Target, a bacterial DUF2190 family protein: MAYEYDGDVIQYTPATGVAAGEAVVVGSIVGVASRPIAANELGNLNVEGIFSITAPAGVIAQGSKVYLYQGQAVTGSTGTAMGFAAKAKASGDATVSVLLVPGA

Starting nanobody, numbered sequentially along the chain: QVQLVESGGGLVRTGGSLRLSCAASGSTSGIVITKWYRQAPGLQREWIATIYISGYTRYASSVEGRFTGSRENEETVYLYLNNLEPEDTAVYYCEVFTILSDTNYWGQGTQVTVSS

Backbone model:
């Protein structure tokens, strides 16, 4: 793996600013900005990789399918499918590790 | 444990086509990402395609438009190699990532040889 393509990104020009670590819906996929993207400026969203995403209280088992809804990773089918929980989330954890899978 | 077997390689003339398959066996639930790589003699292993469990695909620019990945099911993906050139001669490998064990598995590779 010494010569491997870095994780997939897509280019994105937001109408409003995007914070570092923020998950963004683009069509039917979810991307995560590694750095801030100013409004109306071209930036990159990661569409593959494991990212820490804000989640509501409650347990999420490893491998659970998660959706982005109102800025949070949730297990219901509401919102945009973003990927899978990479690790179990305890009920008191404020975030969940999500493996992004485009079109999940 | 997941075991991977690539197949479908062989000798083909320039302009020809091949279909490679990556077949997983064992504890295959939780496979969410399958990637294809190739390694030509004397070169580093090169990523060429990703096929997600969703069916979404991504390609390296060197093969986009000529190679197409598809998923048959959770255990089996294909890579269609079209308009092959001698420069595509390599051993082709698949790699899978499984979310339930948070780990990657590799196959042994399949040889593709493109003659002029």
């Amino acid at each position: 793996m010494a010569y491997e393509y870095d994780g997939d990104v897509i280019q994105y020009t937001p109408a409003t600013g995007v914070a570092a670590g923020e998950a963004v819906v683009v069509g039917s996929i979810v991307g995560v900005a590694s750095r801030p993207i100013a409004a109306n400026e071209l930036g990159n969203l990661n569409v593959e990789g494991i990212f820490s995403i804000t989640a509501p209280a409650g347990v999420i088992a490893q491998g659970s399918k998660v959706y982005l809804y109102q800025g949070q990773a949730v297990t219901g089918s509401t919102g945009t499918a973003m990927g899978f929980a990479a690790k179990a989330k305890a009920s008191g954890d404020a975030t969940v590790s999500v493996l992004l899978v485009p079109g999940a | 444990q997941v075991q991977l077997v690539e197949s479908g390689g062989g000798l083909v003339r320039t302009g020809g086509s091949l279909r490679l398959s990556c077949a997983a066996s064992g504890s295959t639930s939780g496979i969410v990402i399958t990637k294809w790589y190739r390694q030509a003699p004397g070169l580093q292993r090169e990523w060429i395609a990703t096929i997600y469990i969703s069916g979404y695909t991504r390609y390296a620019s060197s093969v986009e438009g000529r190679f197409t990945g598809s998923r048959e099911n959770e255990e089996t993906v294909y890579l269609y190699l079209n308009n092959l050139e001698p420069e595509d001669t390599a051993v082709y490998y698949c790699e899978v990532f499984t979310i339930l064990s948070d780990t990657n598995y590799w196959g042994q590779g399949t040889q593709v040889t493109v003659s002029s």

All structures and binding effects here are computed predictions that no experiment has tested.

## Step 1

Q: What happens with p.Tyr52Lys and p.Arg58Asn in the binder's CDR2 loop?

A: The pair scores far below the starting design, which remains the parent sequence. Binder Tyr52 hydrogen-bonds to target Glu48 and rests against target Val101 and Pro102, while binder Arg58 hydrogen-bonds to the target's Val9 backbone. The variant cannot be placed reliably, perhaps because these anchors are gone.

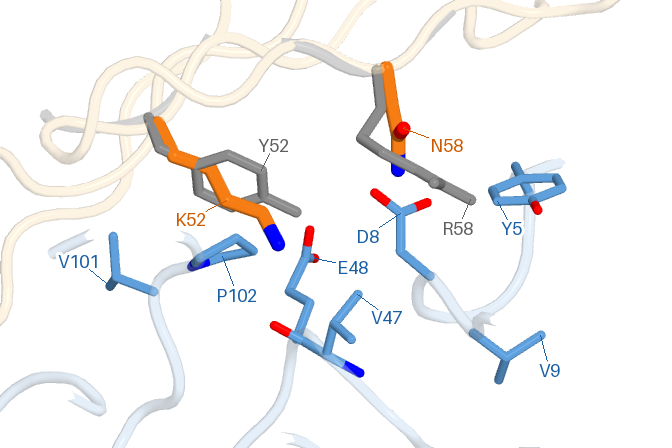
Swaps p.Tyr52Lys and p.Arg58Asn overlaid on the parent pose near target Val9 and Glu48, with old side chains gray, new ones orange and target residues blue. In every panel, a dashed line is a polar contact in that particular model; only those that persist from model to model count as bonds in the text.

## Step 2

Q: Does p.Glu95Leu in CDR3 matter?

A: It is predicted to be harmless, scoring about level, and the parent sequence stays. Neither side chain keeps steady contact with the target.

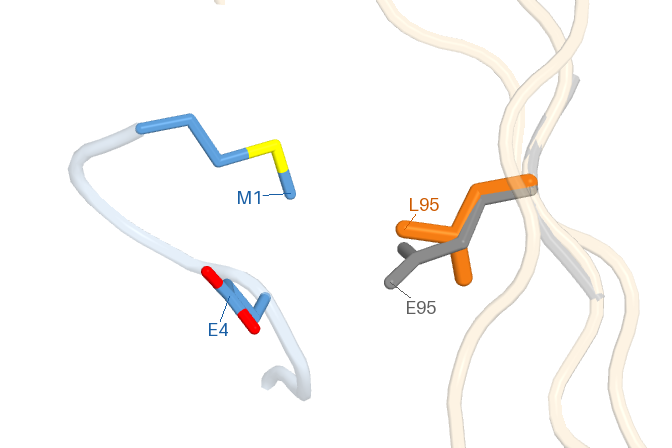
Swap p.Glu95Leu with target Met1 and Glu4.

## Step 3

Q: How about p.Ser54Asp with p.Ile99Val?

A: They are predicted to be very harmful. Binder Ser54 hydrogen-bonds to the target's Pro102 backbone, and binder Ile99 nestles against target Gly63, Ala85, Ala86 and Leu99. The variant has no dependable pose; the added charge, the shorter side chain or both could be responsible.

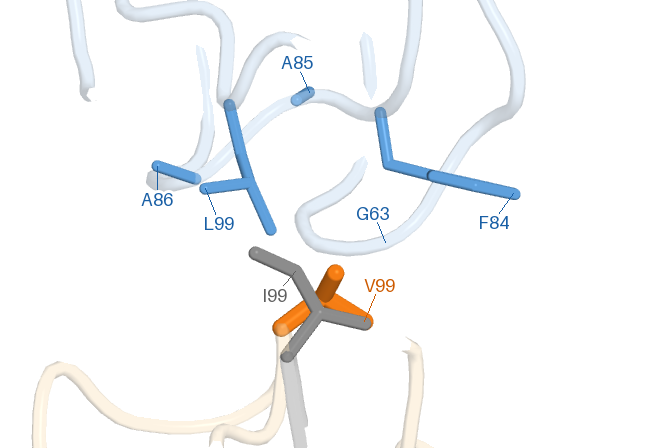
Swap p.Ile99Val with target Gly63, Ala85, Ala86 and Leu99.

## Step 4

Q: What do p.Tyr56Met and p.Leu100Phe do together?

A: They score above the parent sequence and are carried forward. Flexible binder Met56 keeps tyrosine's contact with target Pro102 and also reaches target Ile29. Binder Phe100 leans on target Gln62, which leucine only grazes.

Elsewhere, binder Val32 gains target Val101, binder Ile33 loses target Leu99, and binder Ile99 loses target Ala85 and its backbone hydrogen bond to target Gln62. The new packing may outweigh those losses, though neither swap can claim the credit alone.

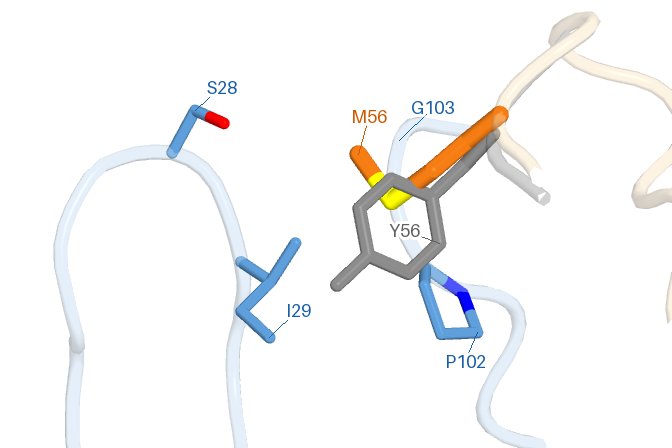
Swap p.Tyr56Met with target Ile29 and Pro102.

## Step 5

Q: What follows from p.Lys35Phe and p.Arg58Asn?

A: The variant scores far below the parent sequence, and its placement is uncertain. Binder Lys35 forms a salt bridge with target Glu48, which phenylalanine cannot do. Asparagine may also be too short to replace binder Arg58's hydrogen bonds to the target backbone at Gly7 and Val9.

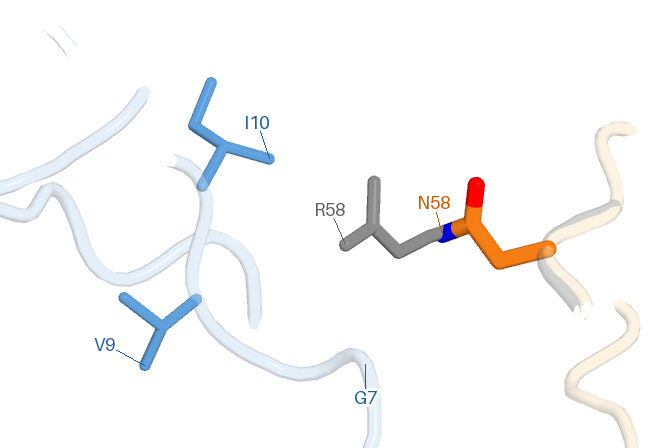
Swap p.Arg58Asn overlaid on the parent pose near target Gly7 and Val9.

## Step 6

Q: How do p.Ile53Leu, p.Ile99Phe and p.Ser101Arg fare?

A: The trio is predicted to be harmful. Binder residue 53 still touches target Phe84, while binder residue 99 trades that ring for target Gln62. Binder Arg101 reaches target Ile50 and Leu99, where serine has no lasting contact, so added contact need not mean a better design.

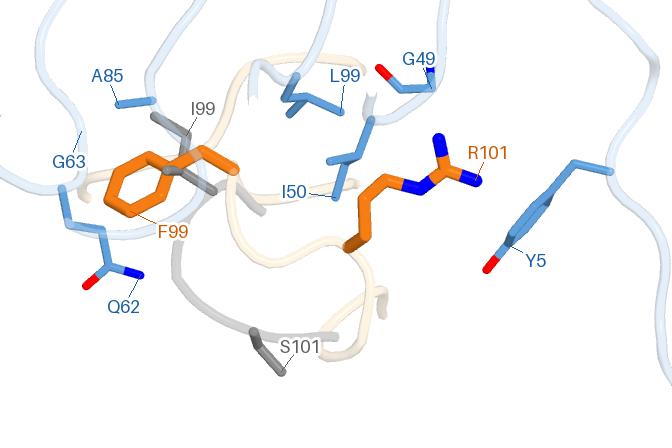
Swaps p.Ile99Phe and p.Ser101Arg with target Ile50, Gln62 and Leu99.

## Step 7

Q: And p.Ile99Phe by itself?

A: It scores below the parent sequence. The ring meets target Gly63 and Phe84 just as isoleucine does, so the contacts do not explain the drop.

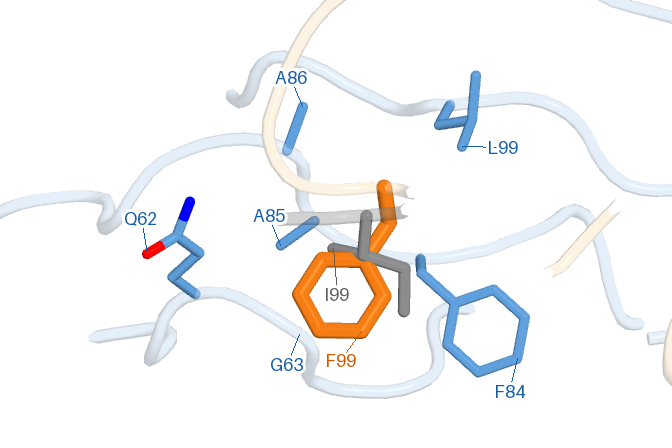
Swap p.Ile99Phe with target Gly63 and Phe84.

## Step 8

Q: What about p.Ile53Phe with p.Phe100Leu?

A: This pair is predicted to be very harmful. Binder Ile53 lies against target Phe84 and binder Phe100 against target Gln62, whereas neither replacement holds a steady contact. Lost packing in both loops is a plausible cause.

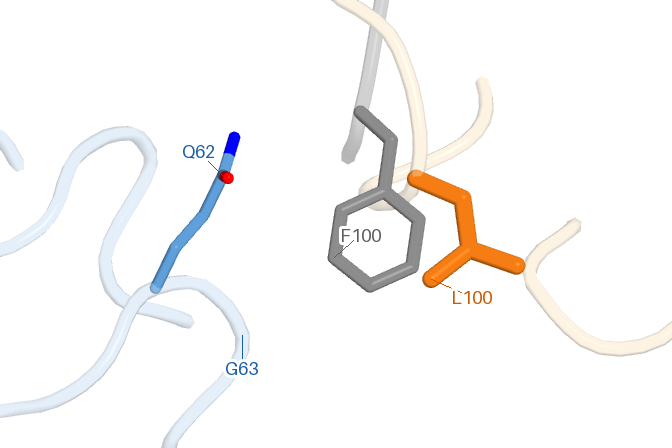
Swap p.Phe100Leu with target Gln62 and Gly63.

## Step 9

Q: Where do p.Val32Leu, p.Ile33Leu and p.Tyr52Phe lead?

A: They score far below the parent sequence, with no trustworthy pose. Binder Val32 touches target Phe84 and Val101, and binder Ile33 touches target Glu48. The leucines alter those shapes, while binder Phe52 lacks the hydroxyl for hydrogen bonding to that glutamate. Any of these conservative swaps could contribute.

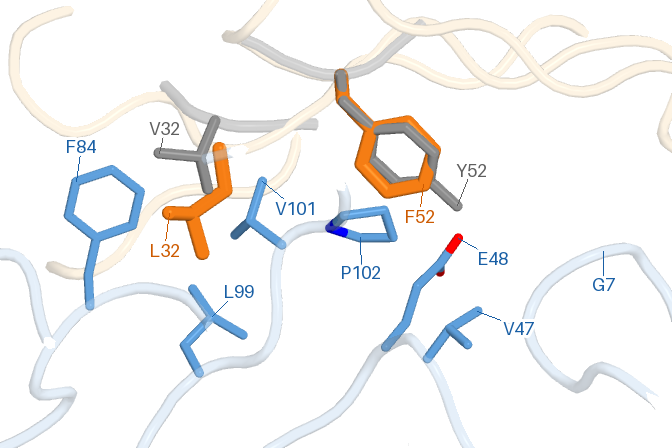
Swaps p.Tyr52Phe and p.Val32Leu overlaid on the parent pose near target Glu48, Phe84 and Val101.

## Step 10

Q: What comes of p.Tyr52Met, p.Ile53Pro and p.Phe100Tyr?

A: The set is predicted to be very harmful, leaving the binding arrangement unresolved. Methionine cannot reproduce tyrosine's hydrogen bond to target Glu48, and proline may distort CDR2 beside target Phe84. The effect of the added hydroxyl, at a position that had met target Gln62, cannot be separated out.

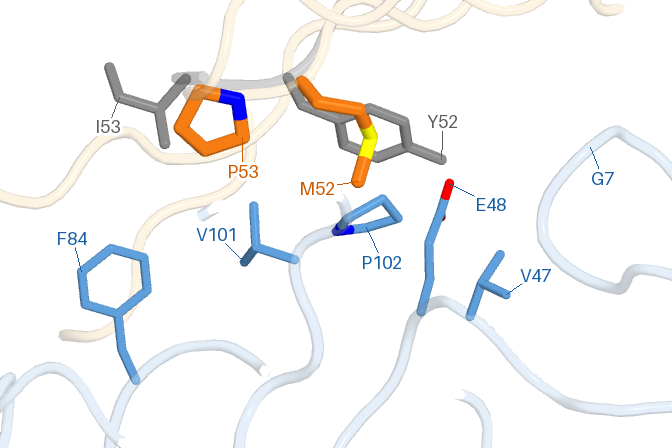
Swaps p.Tyr52Met and p.Ile53Pro overlaid on the parent pose near target Glu48 and Phe84.

## Step 11

Q: How does the design respond to p.Thr98Ile and p.Phe100Thr?

A: It scores below the parent sequence. Binder residue 98 loses its faint touch on target Leu99, and binder Thr100 only brushes target Gln62, probably being too small to stand in for the ring. Binder Ile99 trades target Gly63 for Leu99, while binder Ile33 and Trp47 lose target Glu48 and Asp6, respectively.

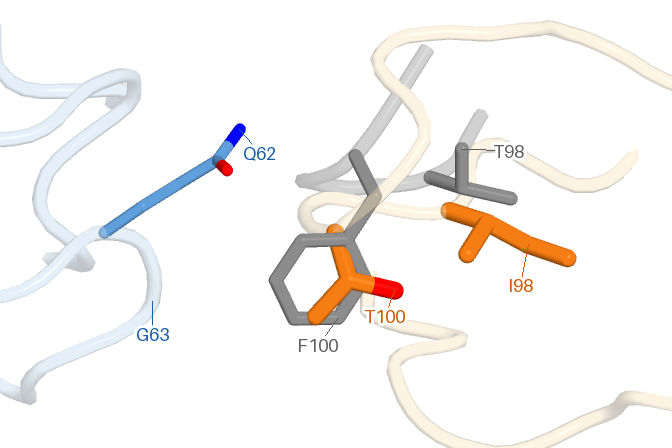
Swaps p.Phe100Thr and p.Thr98Ile with target Gln62 and Gly63.

## Step 12

Q: What does p.Ser54Lys do alone?

A: It is predicted to be helpful and joins the parent sequence. Serine's hydrogen bond to the target's Pro102 backbone and its contact with target Gly103 disappear, and the lysine sits near another positive charge, target Lys65. These contacts do not account for the gain, but they suggest the hydrogen bond is dispensable.

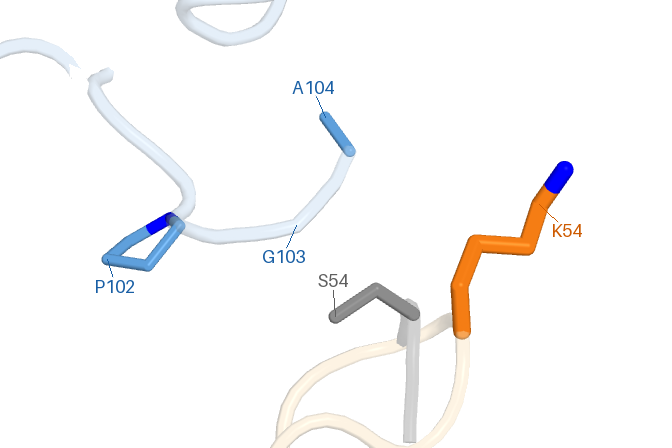
Swap p.Ser54Lys with target Pro102, Gly103 and Ala104.

## Step 13

Q: What if p.Ile99Phe comes with p.Phe100Leu?

A: The pair scores below the parent sequence. Binder Phe99 keeps target Gly63 and Phe84 and adds a backbone hydrogen bond to target Gln62, but binder Leu100 only skims that glutamine. Binder Lys54 gains target Gly103, and binder Trp47 loses target Tyr5. The lost packing may outweigh the gains.

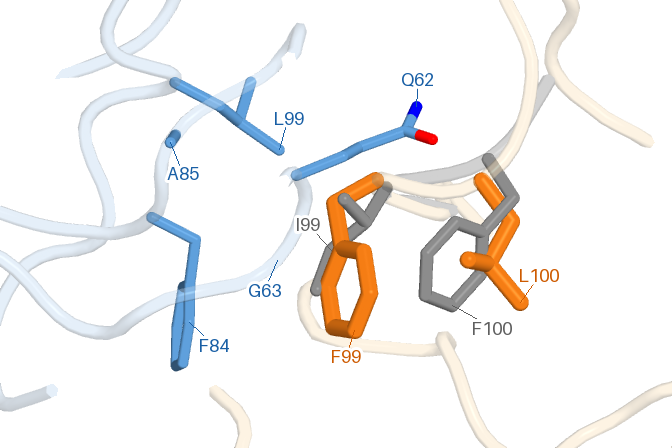
Swaps p.Ile99Phe and p.Phe100Leu with target Gln62, Gly63 and Phe84.

## Step 14

Q: What is the effect of p.Arg58Gln?

A: The swap is predicted to be very harmful. Binder Arg58 hydrogen-bonds to the target backbone at Gly7 and Val9, and glutamine keeps only the Gly7 bond. Binder Ile33 also loses target Val101. Arginine's reach and broad, charged tip probably suit this stretch of backbone.

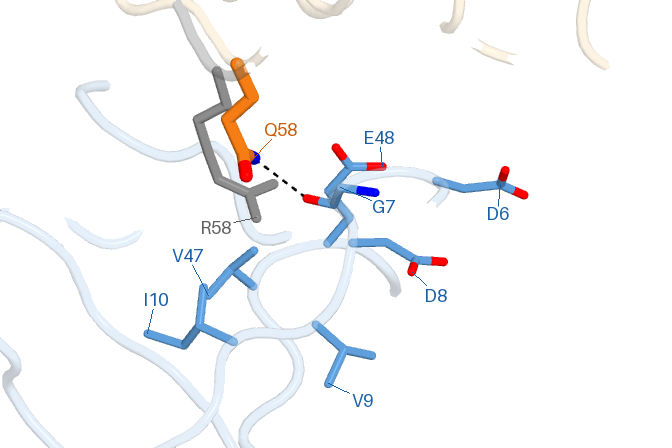
Swap p.Arg58Gln with target Gly7, Asp8 and Val9.

## Step 15

Q: How does p.Arg58His compare?

A: It too scores far below the parent sequence. Histidine bonds to target Gly7 but misses Val9, and binder Ile33 again loses target Val101, although binder Lys54 gains target Ala104. Hydrogen-bonding ability seems insufficient without arginine's length or charge.

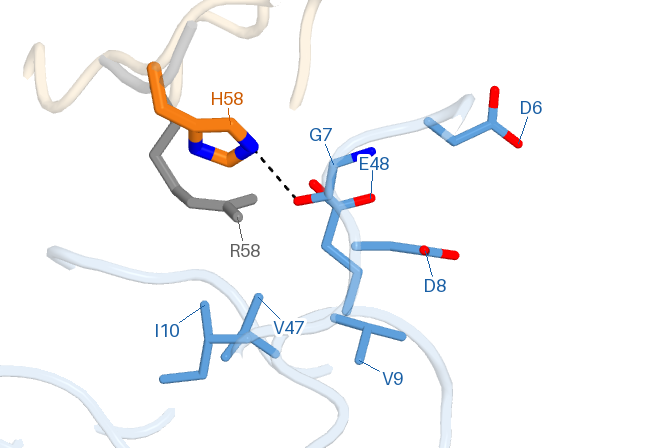
Swap p.Arg58His with target Gly7, Asp8 and Val9.

## Step 16

Q: What happens when p.Thr98Asp accompanies p.Ile99Phe and p.Phe100Leu?

A: The trio scores above the parent sequence and is carried forward. Binder Phe99 now covers target Ala86 and Leu99 as well as Gly63 and Phe84. Binder Leu100 rests on target Gln62 and adds a backbone hydrogen bond to it, while binder Lys54 settles against target Gly103 and Ala104.

Only binder Asp98 distinguishes this variant from step 13, so it makes the difference in this setting. Yet it has no steady target contact, whereas threonine grazes target Leu99. It may act indirectly, shaping CDR3 so that its neighbours fit.

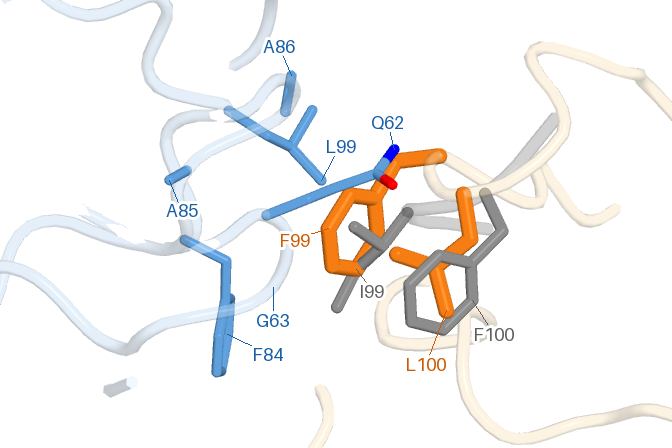
Swaps p.Ile99Phe and p.Phe100Leu with target Gln62, Phe84, Ala86 and Leu99.

## Step 17

Q: What about restoring the original residues with p.Lys54Ser and p.Met56Tyr?

A: That is predicted to be harmful. Binder Ser54 regains its hydrogen bond to the target's Pro102 backbone but lacks lysine's contact with target Ala104. Binder Tyr56 keeps target Ile29 and Pro102 but misses Gly103, while binder Ile53 regains target Phe84. Poorer coverage of the target's C-terminal end may explain the decline.

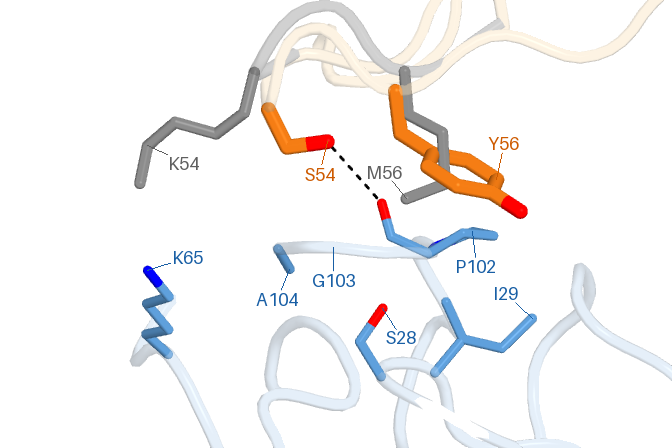
Swaps p.Met56Tyr and p.Lys54Ser with target Ile29, Pro102, Gly103 and Ala104.

## What the predictions favor

The best design comes from step 16. It carries p.Ser54Lys, p.Tyr56Met, p.Thr98Asp and p.Ile99Phe, has a confidently modelled interface and scores far above the start.

Its sequence: QVQLVESGGGLVRTGGSLRLSCAASGSTSGIVITKWYRQAPGLQREWIATIYIKGMTRYASSVEGRFTGSRENEETVYLYLNNLEPEDTAVYYCEVFDFLSDTNYWGQGTQVTVSS

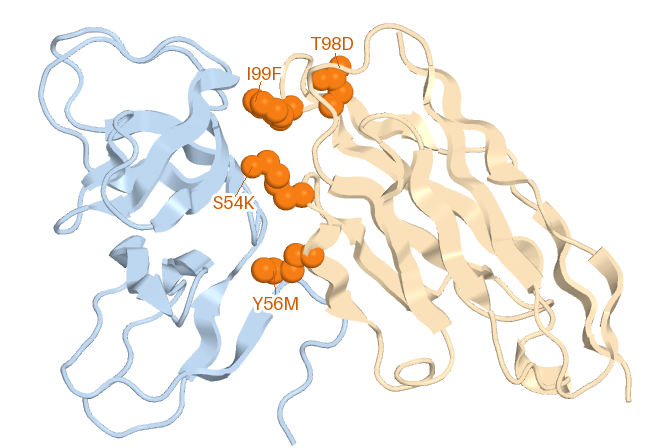
The final complex, with the target pale blue, the binder pale orange and side chains that differ from the start as orange spheres.

The predictions favor polar anchors flanked by close nonpolar packing. The clearest anchor is binder Arg58, which spans the target backbone at Gly7 and Val9 as glutamine and histidine do not. Binder Lys35 and Tyr52 offer a positive charge and a hydroxyl to target Glu48. Both look worth keeping, as do the branched, nonpolar binder residues Val32, Ile33 and Ile53, although these five are changed only in combinations.

Near the target's C-terminus, the models prefer long, flexible side chains: binder Lys54 and, less certainly, Met56. In CDR3 they favor binder Phe99 against target Phe84 and Leu99, with binder Leu100 against target Gln62, provided binder Asp98 comes too. They disfavor shortening binder Arg58, removing the partners of target Glu48, and enlarging binder residue 99 without that supporting loop sequence.